A tyrosine on a helix of the ribosomal silencing factor RsfS stood out in the site studied here, with both chains of an antibody Fv gathered around it. RsfS was the target, and the Fv was the binder being modified.

Target sequence: MESDKLARAIVDLIVGKLGEDVLLLDIRPVSMIADYFVICHGASERQIQAIHEEIVAELQKMGFRALHSEGTSMSGWMLLDYGSVIVHIFLPLTRQYYNLEQLWRDAKTVVRIL

Starting Fv: VH: QVQLQESGPGLVKPSETLSLTCTVSGGHSLGLLSLWGWIRQPPGKGLEWIGSIVGIGNTNYNPSLKSRVTISVDTSKNQFSLKMNSMTAADTAVYYCAREWFLVDPDDEDVGSPIIDYWGQGTLVTVSS VL: QSALTQPPSVSGAPGQRVAISCTGSSANTEDEILVHWYQQLPRTAPKLLIYGNNKRPSGVPDRFSGSQSGTSASLVITGLQPEDEADYFCQSLDLKTLTVVFGTGTKVTVL

Backbone model:
């Protein structure tokens, strides 16, 4: 599966679990670390854990396993590295605190779903 | 366990730039979401947070110091660094590097704070002619 | 502006109970705080003593306890020991400026 289709599938999974402010960034013009970032938040620790679990379970059914994962729902930032696509799942406070969007402001916004 | 060691000059002249490095060893080392900080303490006084950096590179700075502070990370060397421009006598302090992690209150996800769970030994930096 | 106010000093005899308050100032009266506590023994670096208001890291004796209500937090030492003579700092995050803030510090003296 091509990286743009994988990234969009992840966006759809996040929306289905009521993830908020879903941002798909094409980072290829500004970095070699991946093709896309997917950034979102959930309203609670339980919700971000549920989003994380949904992505892992559904992508495994499609034959994809994360190469790397970091963070916890208690820390308010969970990362899933699928190689070409890196997923960032925040609580609202930690999304504001870490402000990854400002760090990657030169990347192209492909999708934004509030 | 995680060990932190500050290195750099103990004496800096007024108006010059302080440059400190923290080397992280033992235990679980730098990851992409690891949070690393600098804190200082003037002799006989309280603690002042300078700023923090996450392994992926994003920074937060104390607003009172932001204009003259740069924190950077080199995950390949398990190191992070502090540069502070335009040093004055008021900047004389013990400088600590630290490991942090962010805790969100499970009862109120709008509330949270970094925890400083490991501190370096500290290095005294004196600003004098 | 957010500040965390602590009493400058408290004292007690060995075996007694002492309490240290940590109070948020006017700018954060609408926000609850999440507070961590650090012990700084003379001429040493601080170390984590209590986190998340009331949780003890491994190795911290259970005579140390913490609580929080609204914009205030408290550290309690029961069964005070001579080795507890130290400076104690609370710490939180100012949610408006995203600034890590330490309390003013409290010296505990064991009589």

All structures and effects on binding were computed, not measured, and may be mistaken. Binder residues are marked HC (heavy chain) or LC (light chain) and numbered sequentially along each chain, not by an antibody scheme.

That tyrosine, target Tyr97, touched HC Asn60, HC Phe102, LC Leu93 and LC Leu98. Elsewhere, CDR-H1 met the target's strands at Glu70, Trp77 and Leu79, while CDR-H3 reached its Met74 and Leu91. Each mutant was made from the current lead, initially the starting Fv, and compared with it.

## Mutant 1: HC Asn58Ala

With HC Asn58Ala in CDR-H2, the design ranked higher and became the current lead. The asparagine had hydrogen-bonded to the backbone of target Tyr98 and packed against Leu103, whereas alanine only grazed Tyr98, Leu100 and Leu103. A polar amide may have cost more to bury beside these leucines than its hydrogen bond repaid.

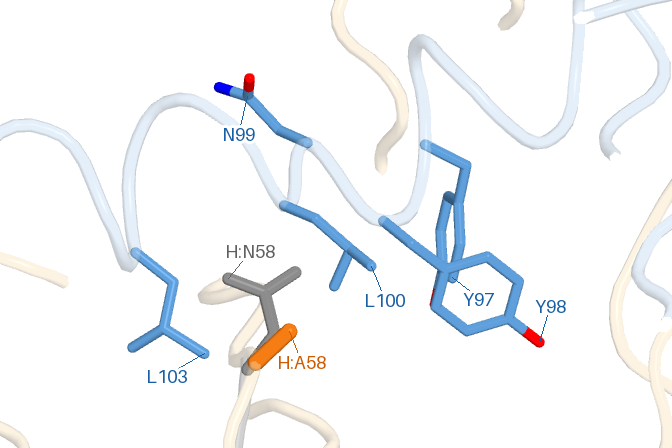
HC Asn58Ala near target Tyr98, Leu100 and Leu103, with the old side chain gray, the new one orange and target residues blue. Throughout, dashed lines are the polar contacts of just the one model drawn; only those that persist from model to model count as bonds in the text.

## Mutant 2: HC Val54Trp

HC Val54Trp was computed to be strongly unfavorable. In CDR-H2, valine had rested against target Trp77 and Tyr98; with tryptophan, the complex could not be modelled reliably. The space by those rings probably could not hold a bulky indole, so valine stayed.

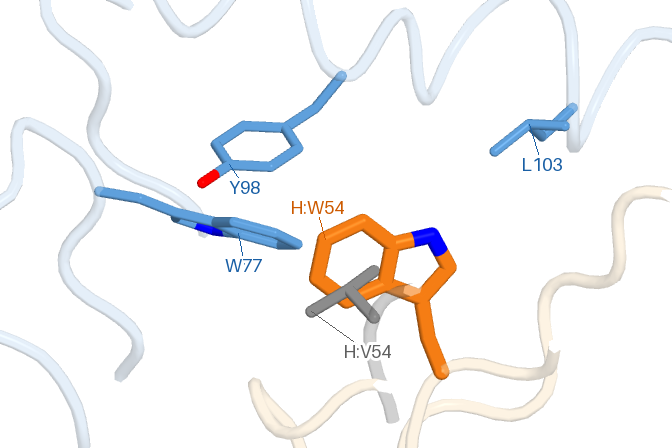
HC Val54Trp beside target Trp77, Tyr98 and Leu103.

## Mutant 3: LC Leu93Phe

Predicted binding was reduced by LC Leu93Phe, and the change was dropped. Both side chains packed against target Tyr97 from CDR-L3, so the contacts did not explain the loss. Offering an aromatic partner to an aromatic residue was not in itself an advantage.

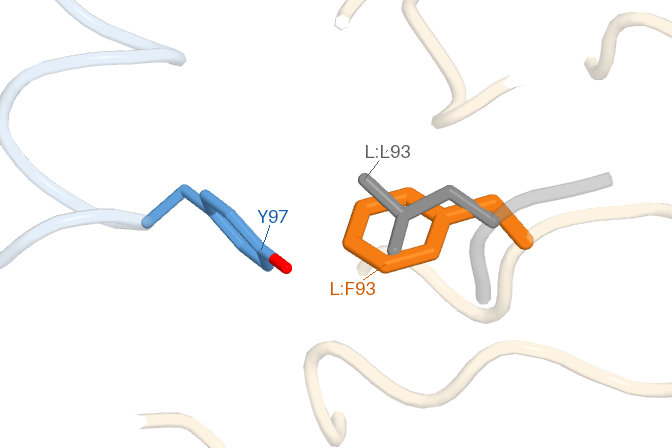
LC Leu93Phe next to target Tyr97.

## Mutant 4: HC Leu33Ala and HC Ile56Leu

Combining HC Leu33Ala with HC Ile56Leu improved predicted binding, and both were carried forward in the current lead. In CDR-H1, alanine gave up contact with target Leu79 but kept the backbone hydrogen bond to Glu70 and the packing against Glu70 and Trp77. In CDR-H2, isoleucine had packed only against target Trp77, while leucine also reached Leu100 and Trp104. Branching farther from the backbone may have let leucine cover more of this hydrophobic patch, although neither change was tested alone.

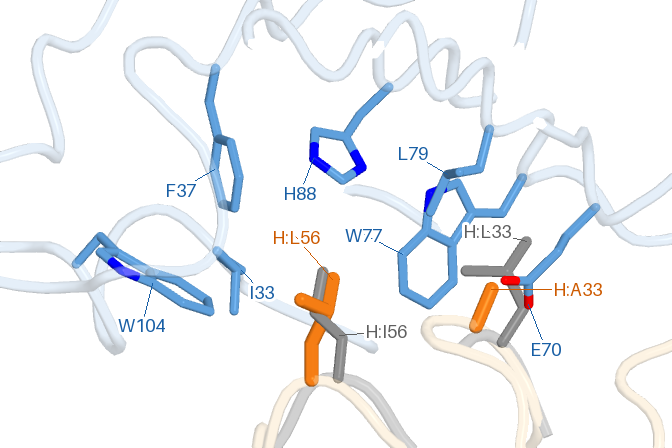
HC Leu33Ala and HC Ile56Leu with target Glu70, Trp77, Leu79 and Trp104.

## Mutant 5: HC Leu35Thr and HC Phe102Asp

The mutant carrying HC Leu35Thr and HC Phe102Asp ranked far lower and was discarded. The CDR-H1 leucine had lain against target Tyr98, and the CDR-H3 phenylalanine against target Leu93, Thr94 and Tyr97. No trustworthy binding geometry emerged afterward. Putting a charge on a largely nonpolar helical face was a plausible cause, but this pair alone could not separate the effects.

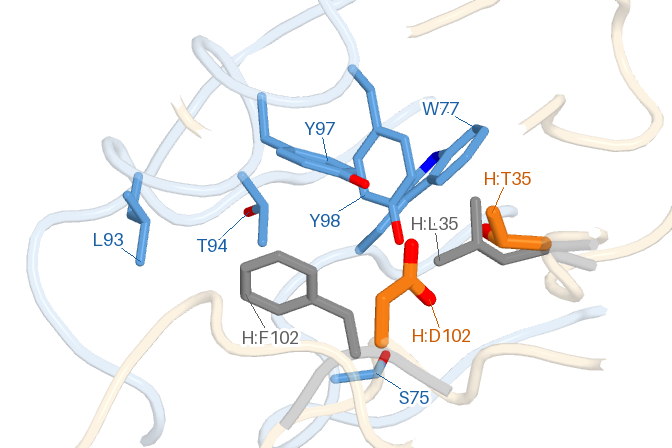
HC Leu35Thr and HC Phe102Asp, overlaid on the earlier design's pose, near target Leu93, Thr94, Tyr97 and Tyr98.

## Mutant 6: HC His28Gly and HC Gly31Lys

HC His28Gly and HC Gly31Lys, both in CDR-H1, left predicted binding essentially unchanged and were not kept. Position 28 had no persistent target contact either way. Lysine packed against target Glu70, which glycine had only brushed, but no salt bridge appeared despite their opposite charges.

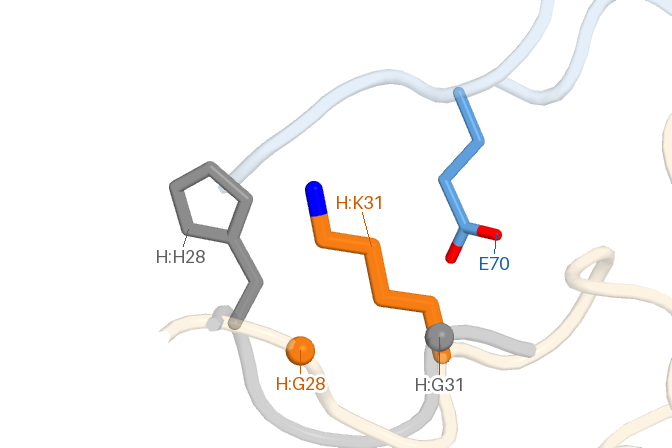
HC His28Gly and HC Gly31Lys with target Glu70.

## Mutant 7: HC Ser34Asp

HC Ser34Asp was computed to be neutral, so the current lead stood. The CDR-H1 serine had scarcely touched target Glu70, and aspartate placed a second negative charge close to it. Water may have screened the expected repulsion.

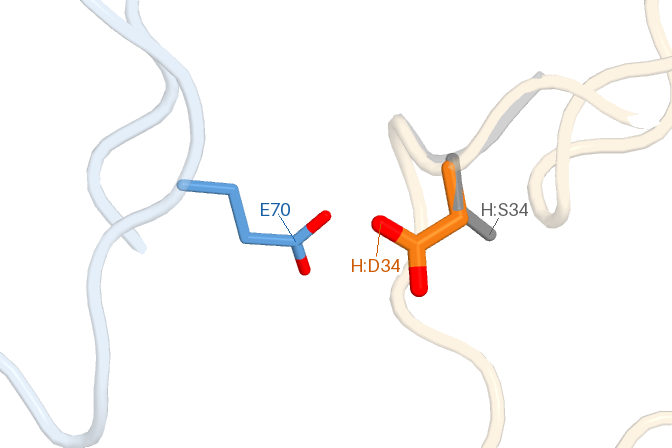
HC Ser34Asp near target Glu70.

## Mutant 8: HC Val111Asn and LC Asn28His

After HC Val111Asn and LC Asn28His, the design ranked about level, and neither was adopted. Valine and asparagine alike only skimmed target Leu93 from CDR-H3, and the CDR-L1 position formed no lasting target contact. Polarity probably mattered little where so little surface was shared.

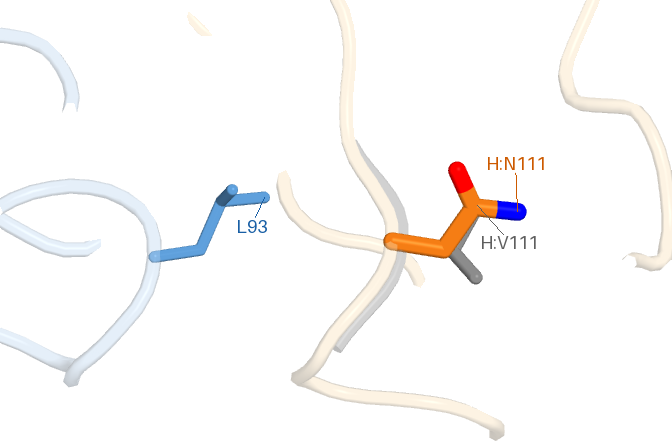
HC Val111Asn beside target Leu93.

## Mutant 9: LC Thr97Val

Predicted binding was about the same with LC Thr97Val, which was set aside. This CDR-L3 change swapped a hydroxyl for a methyl group, but neither residue consistently touched the target, leaving the added hydrophobicity without a partner there.

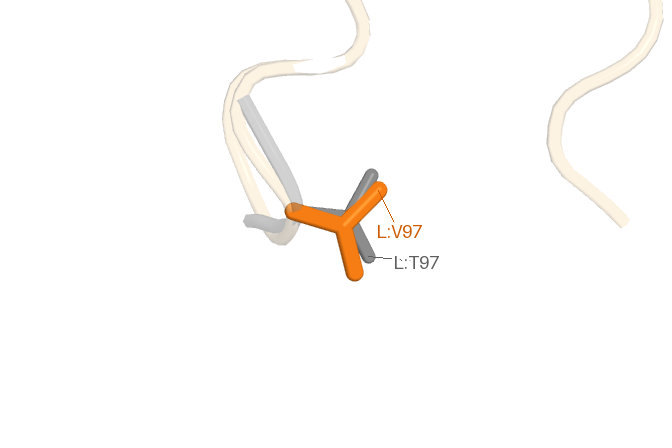
LC Thr97Val, with no target residue close enough to draw.

## Mutant 10: LC Lys96Ser

LC Lys96Ser made no appreciable difference to the ranking and was not retained. Neither lysine nor serine engaged the target steadily from this CDR-L3 position. Elsewhere, HC Leu35 stopped packing against target Tyr98, a hint that this contact contributed little.

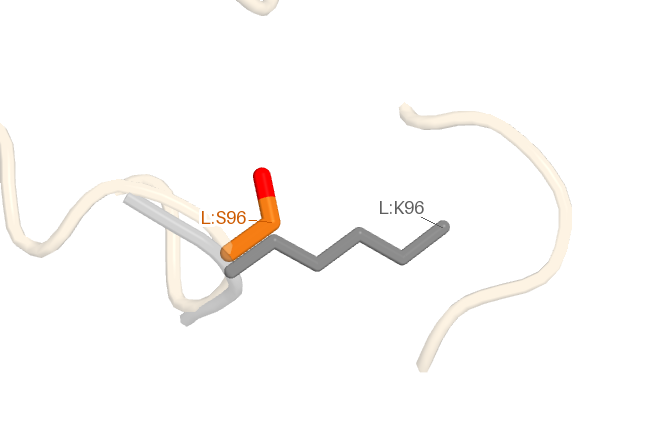
LC Lys96Ser, shown without target residues because none lay nearby.

## Mutant 11: HC Ser34Asp and HC Asn60Lys

Pairing HC Ser34Asp with HC Asn60Lys was computed to be neutral, and the current lead remained. Aspartate again sat near the like charge of target Glu70. In CDR-H2, lysine reproduced what asparagine had done, packing against target Tyr97 and hydrogen-bonding to its backbone. Both side chains can donate to a carbonyl, which probably made them interchangeable here.

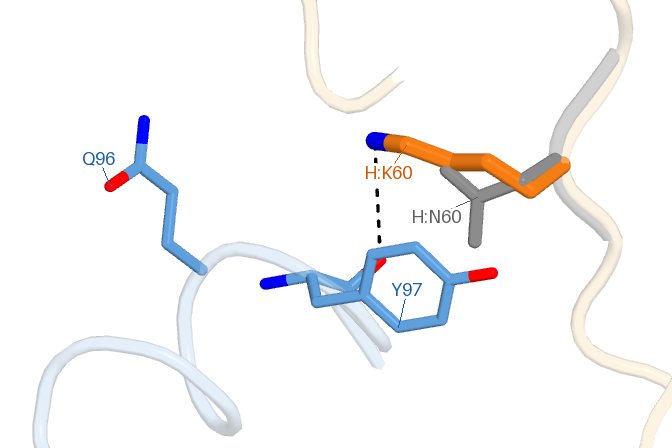
HC Asn60Lys next to target Gln96 and Tyr97.

## Mutant 12: HC Leu32Val and HC Ser52Ala

Together, HC Leu32Val and HC Ser52Ala ranked lower and were rejected. In CDR-H1, valine kept leucine's backbone hydrogen bond to target Glu70 and its packing against Leu79. In CDR-H2, alanine touched target Tyr97 as faintly as serine had. Packing around that tyrosine shifted, however, with HC Leu35 gaining contact and LC Leu93 losing it. This rearrangement may have been costly, but it could not be assigned to either change.

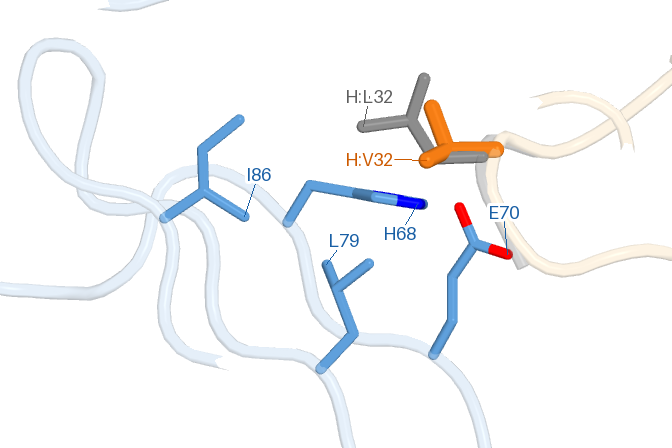
HC Leu32Val among target His68, Glu70, Leu79 and Ile86.

## Mutant 13: HC Leu35Thr and HC Trp101Gln

With HC Leu35Thr and HC Trp101Gln, predicted binding was effectively unchanged, and the pair was not taken forward. Threonine only grazed target Tyr98, where leucine had packed, and position 101 in CDR-H3 had no stable target contact before or after. New contacts may have compensated: HC Ala58 packed against target Leu103, HC Pro106 met target Met74, and HC Glu100 hydrogen-bonded to target Tyr97. Tolerance of threonine here pointed to HC Phe102Asp as the likelier problem in mutant 5.

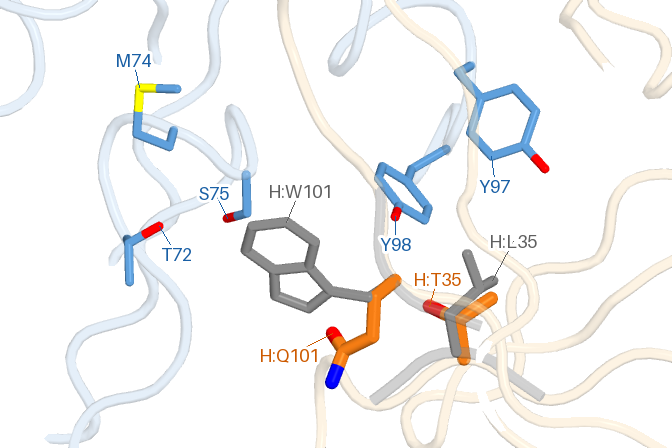
HC Leu35Thr and HC Trp101Gln near target Met74, Tyr97 and Tyr98.

## Mutant 14: HC Asn60Phe and HC Phe102His

HC Asn60Phe plus HC Phe102His sharply reduced predicted binding, and neither was kept. Phenylalanine at 60 packed against target Tyr97 and Tyr98 but lost the hydrogen bond to the Tyr97 backbone. Histidine at 102 stayed on target Tyr97 and gained packing and a hydrogen bond with Tyr98, while abandoning Leu93 and Thr94.

Other contacts moved too. HC Val111 settled against target Leu93 and Tyr97, HC Leu35 left target Tyr98, and HC Glu109 lost both its hydrogen bond to the backbone of target Glu45 and its proximity to that like charge. Either change could have been responsible, though both mutants that put a polar residue at HC 102 fared very poorly.

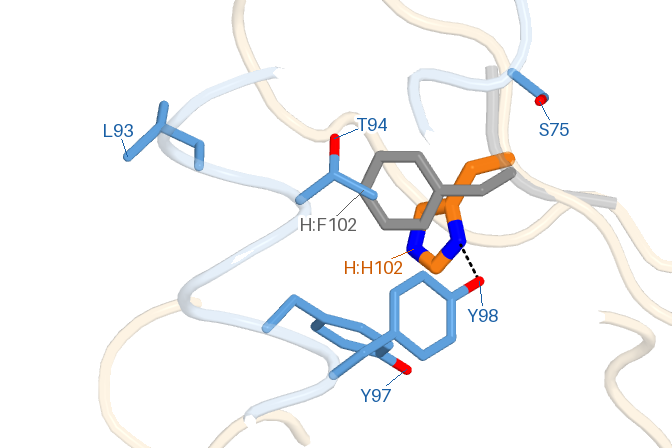
HC Phe102His with target Leu93, Thr94, Tyr97 and Tyr98.

## Mutant 15: LC Val35Ala

LC Val35Ala ranked alongside the current lead and did not replace it. This CDR-L1 position made no regular target contact with either residue, so trimming it removed nothing evident from the interface.

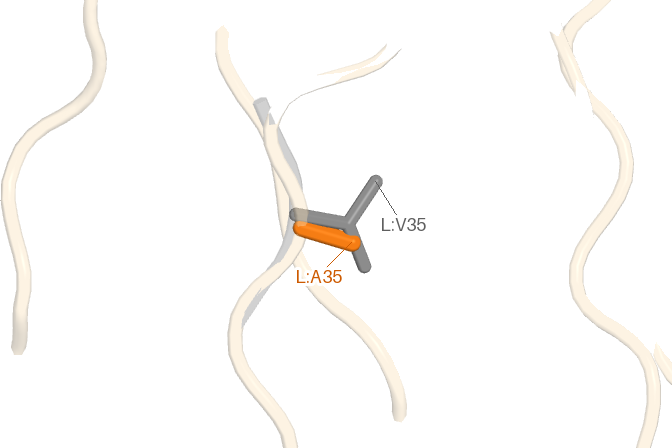
LC Val35Ala, with no target residue within drawing range.

## Mutant 16: HC Ser29Pro

The computed effect of HC Ser29Pro was negligible, and serine stayed. Proline restricts the backbone and can stiffen a loop, but neither residue held a target contact from this part of CDR-H1.

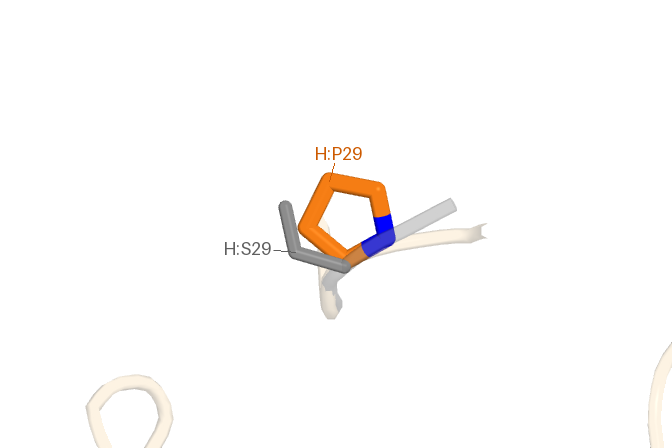
HC Ser29Pro, too far from the target for any of its residues to be drawn.

## The design and its site

The best design overall was mutant 4, carrying HC Leu33Ala, HC Ile56Leu and HC Asn58Ala. It ranked far higher than the starting Fv, and its interface was predicted with confidence.

Final Fv: VH: QVQLQESGPGLVKPSETLSLTCTVSGGHSLGLASLWGWIRQPPGKGLEWIGSIVGLGATNYNPSLKSRVTISVDTSKNQFSLKMNSMTAADTAVYYCAREWFLVDPDDEDVGSPIIDYWGQGTLVTVSS VL: QSALTQPPSVSGAPGQRVAISCTGSSANTEDEILVHWYQQLPRTAPKLLIYGNNKRPSGVPDRFSGSQSGTSASLVITGLQPEDEADYFCQSLDLKTLTVVFGTGTKVTVL

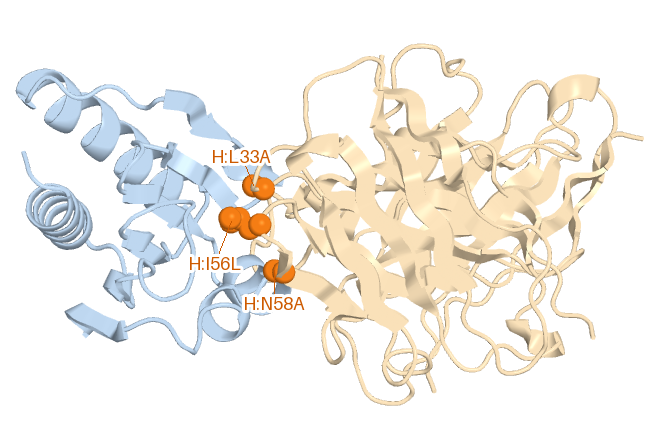
The whole final complex, with the target pale blue, the binder pale orange and side chains that differ from the start as orange spheres.

Around target Tyr97, the predictions favored nonpolar packing: phenylalanine at HC 102, spanning target Leu93, Thr94 and Tyr97, and leucine at LC 93, supported by LC Leu95 and LC Leu98, which were never varied. At HC 60 they accepted asparagine or lysine, both able to hydrogen-bond to the target's backbone.

On the target patch formed by Trp77, Tyr98, Leu100, Leu103 and Trp104, they favored modest aliphatic side chains: valine at HC 54, alanine at HC 58, and leucine at HC 56 paired with alanine at HC 33. Backbone hydrogen bonds tied HC 32 and 33 to target Glu70, and the untested HC Val104 to target Met74.

The predictions argued against larger aromatic rings at HC 54 and LC 93. Less certainly, because the changes came in pairs, they disfavored polar residues at HC 102, phenylalanine at HC 60, and trimming HC 32 and 52 together. Adding charges near target Glu70 or altering loop positions with no target contact brought no predicted gain.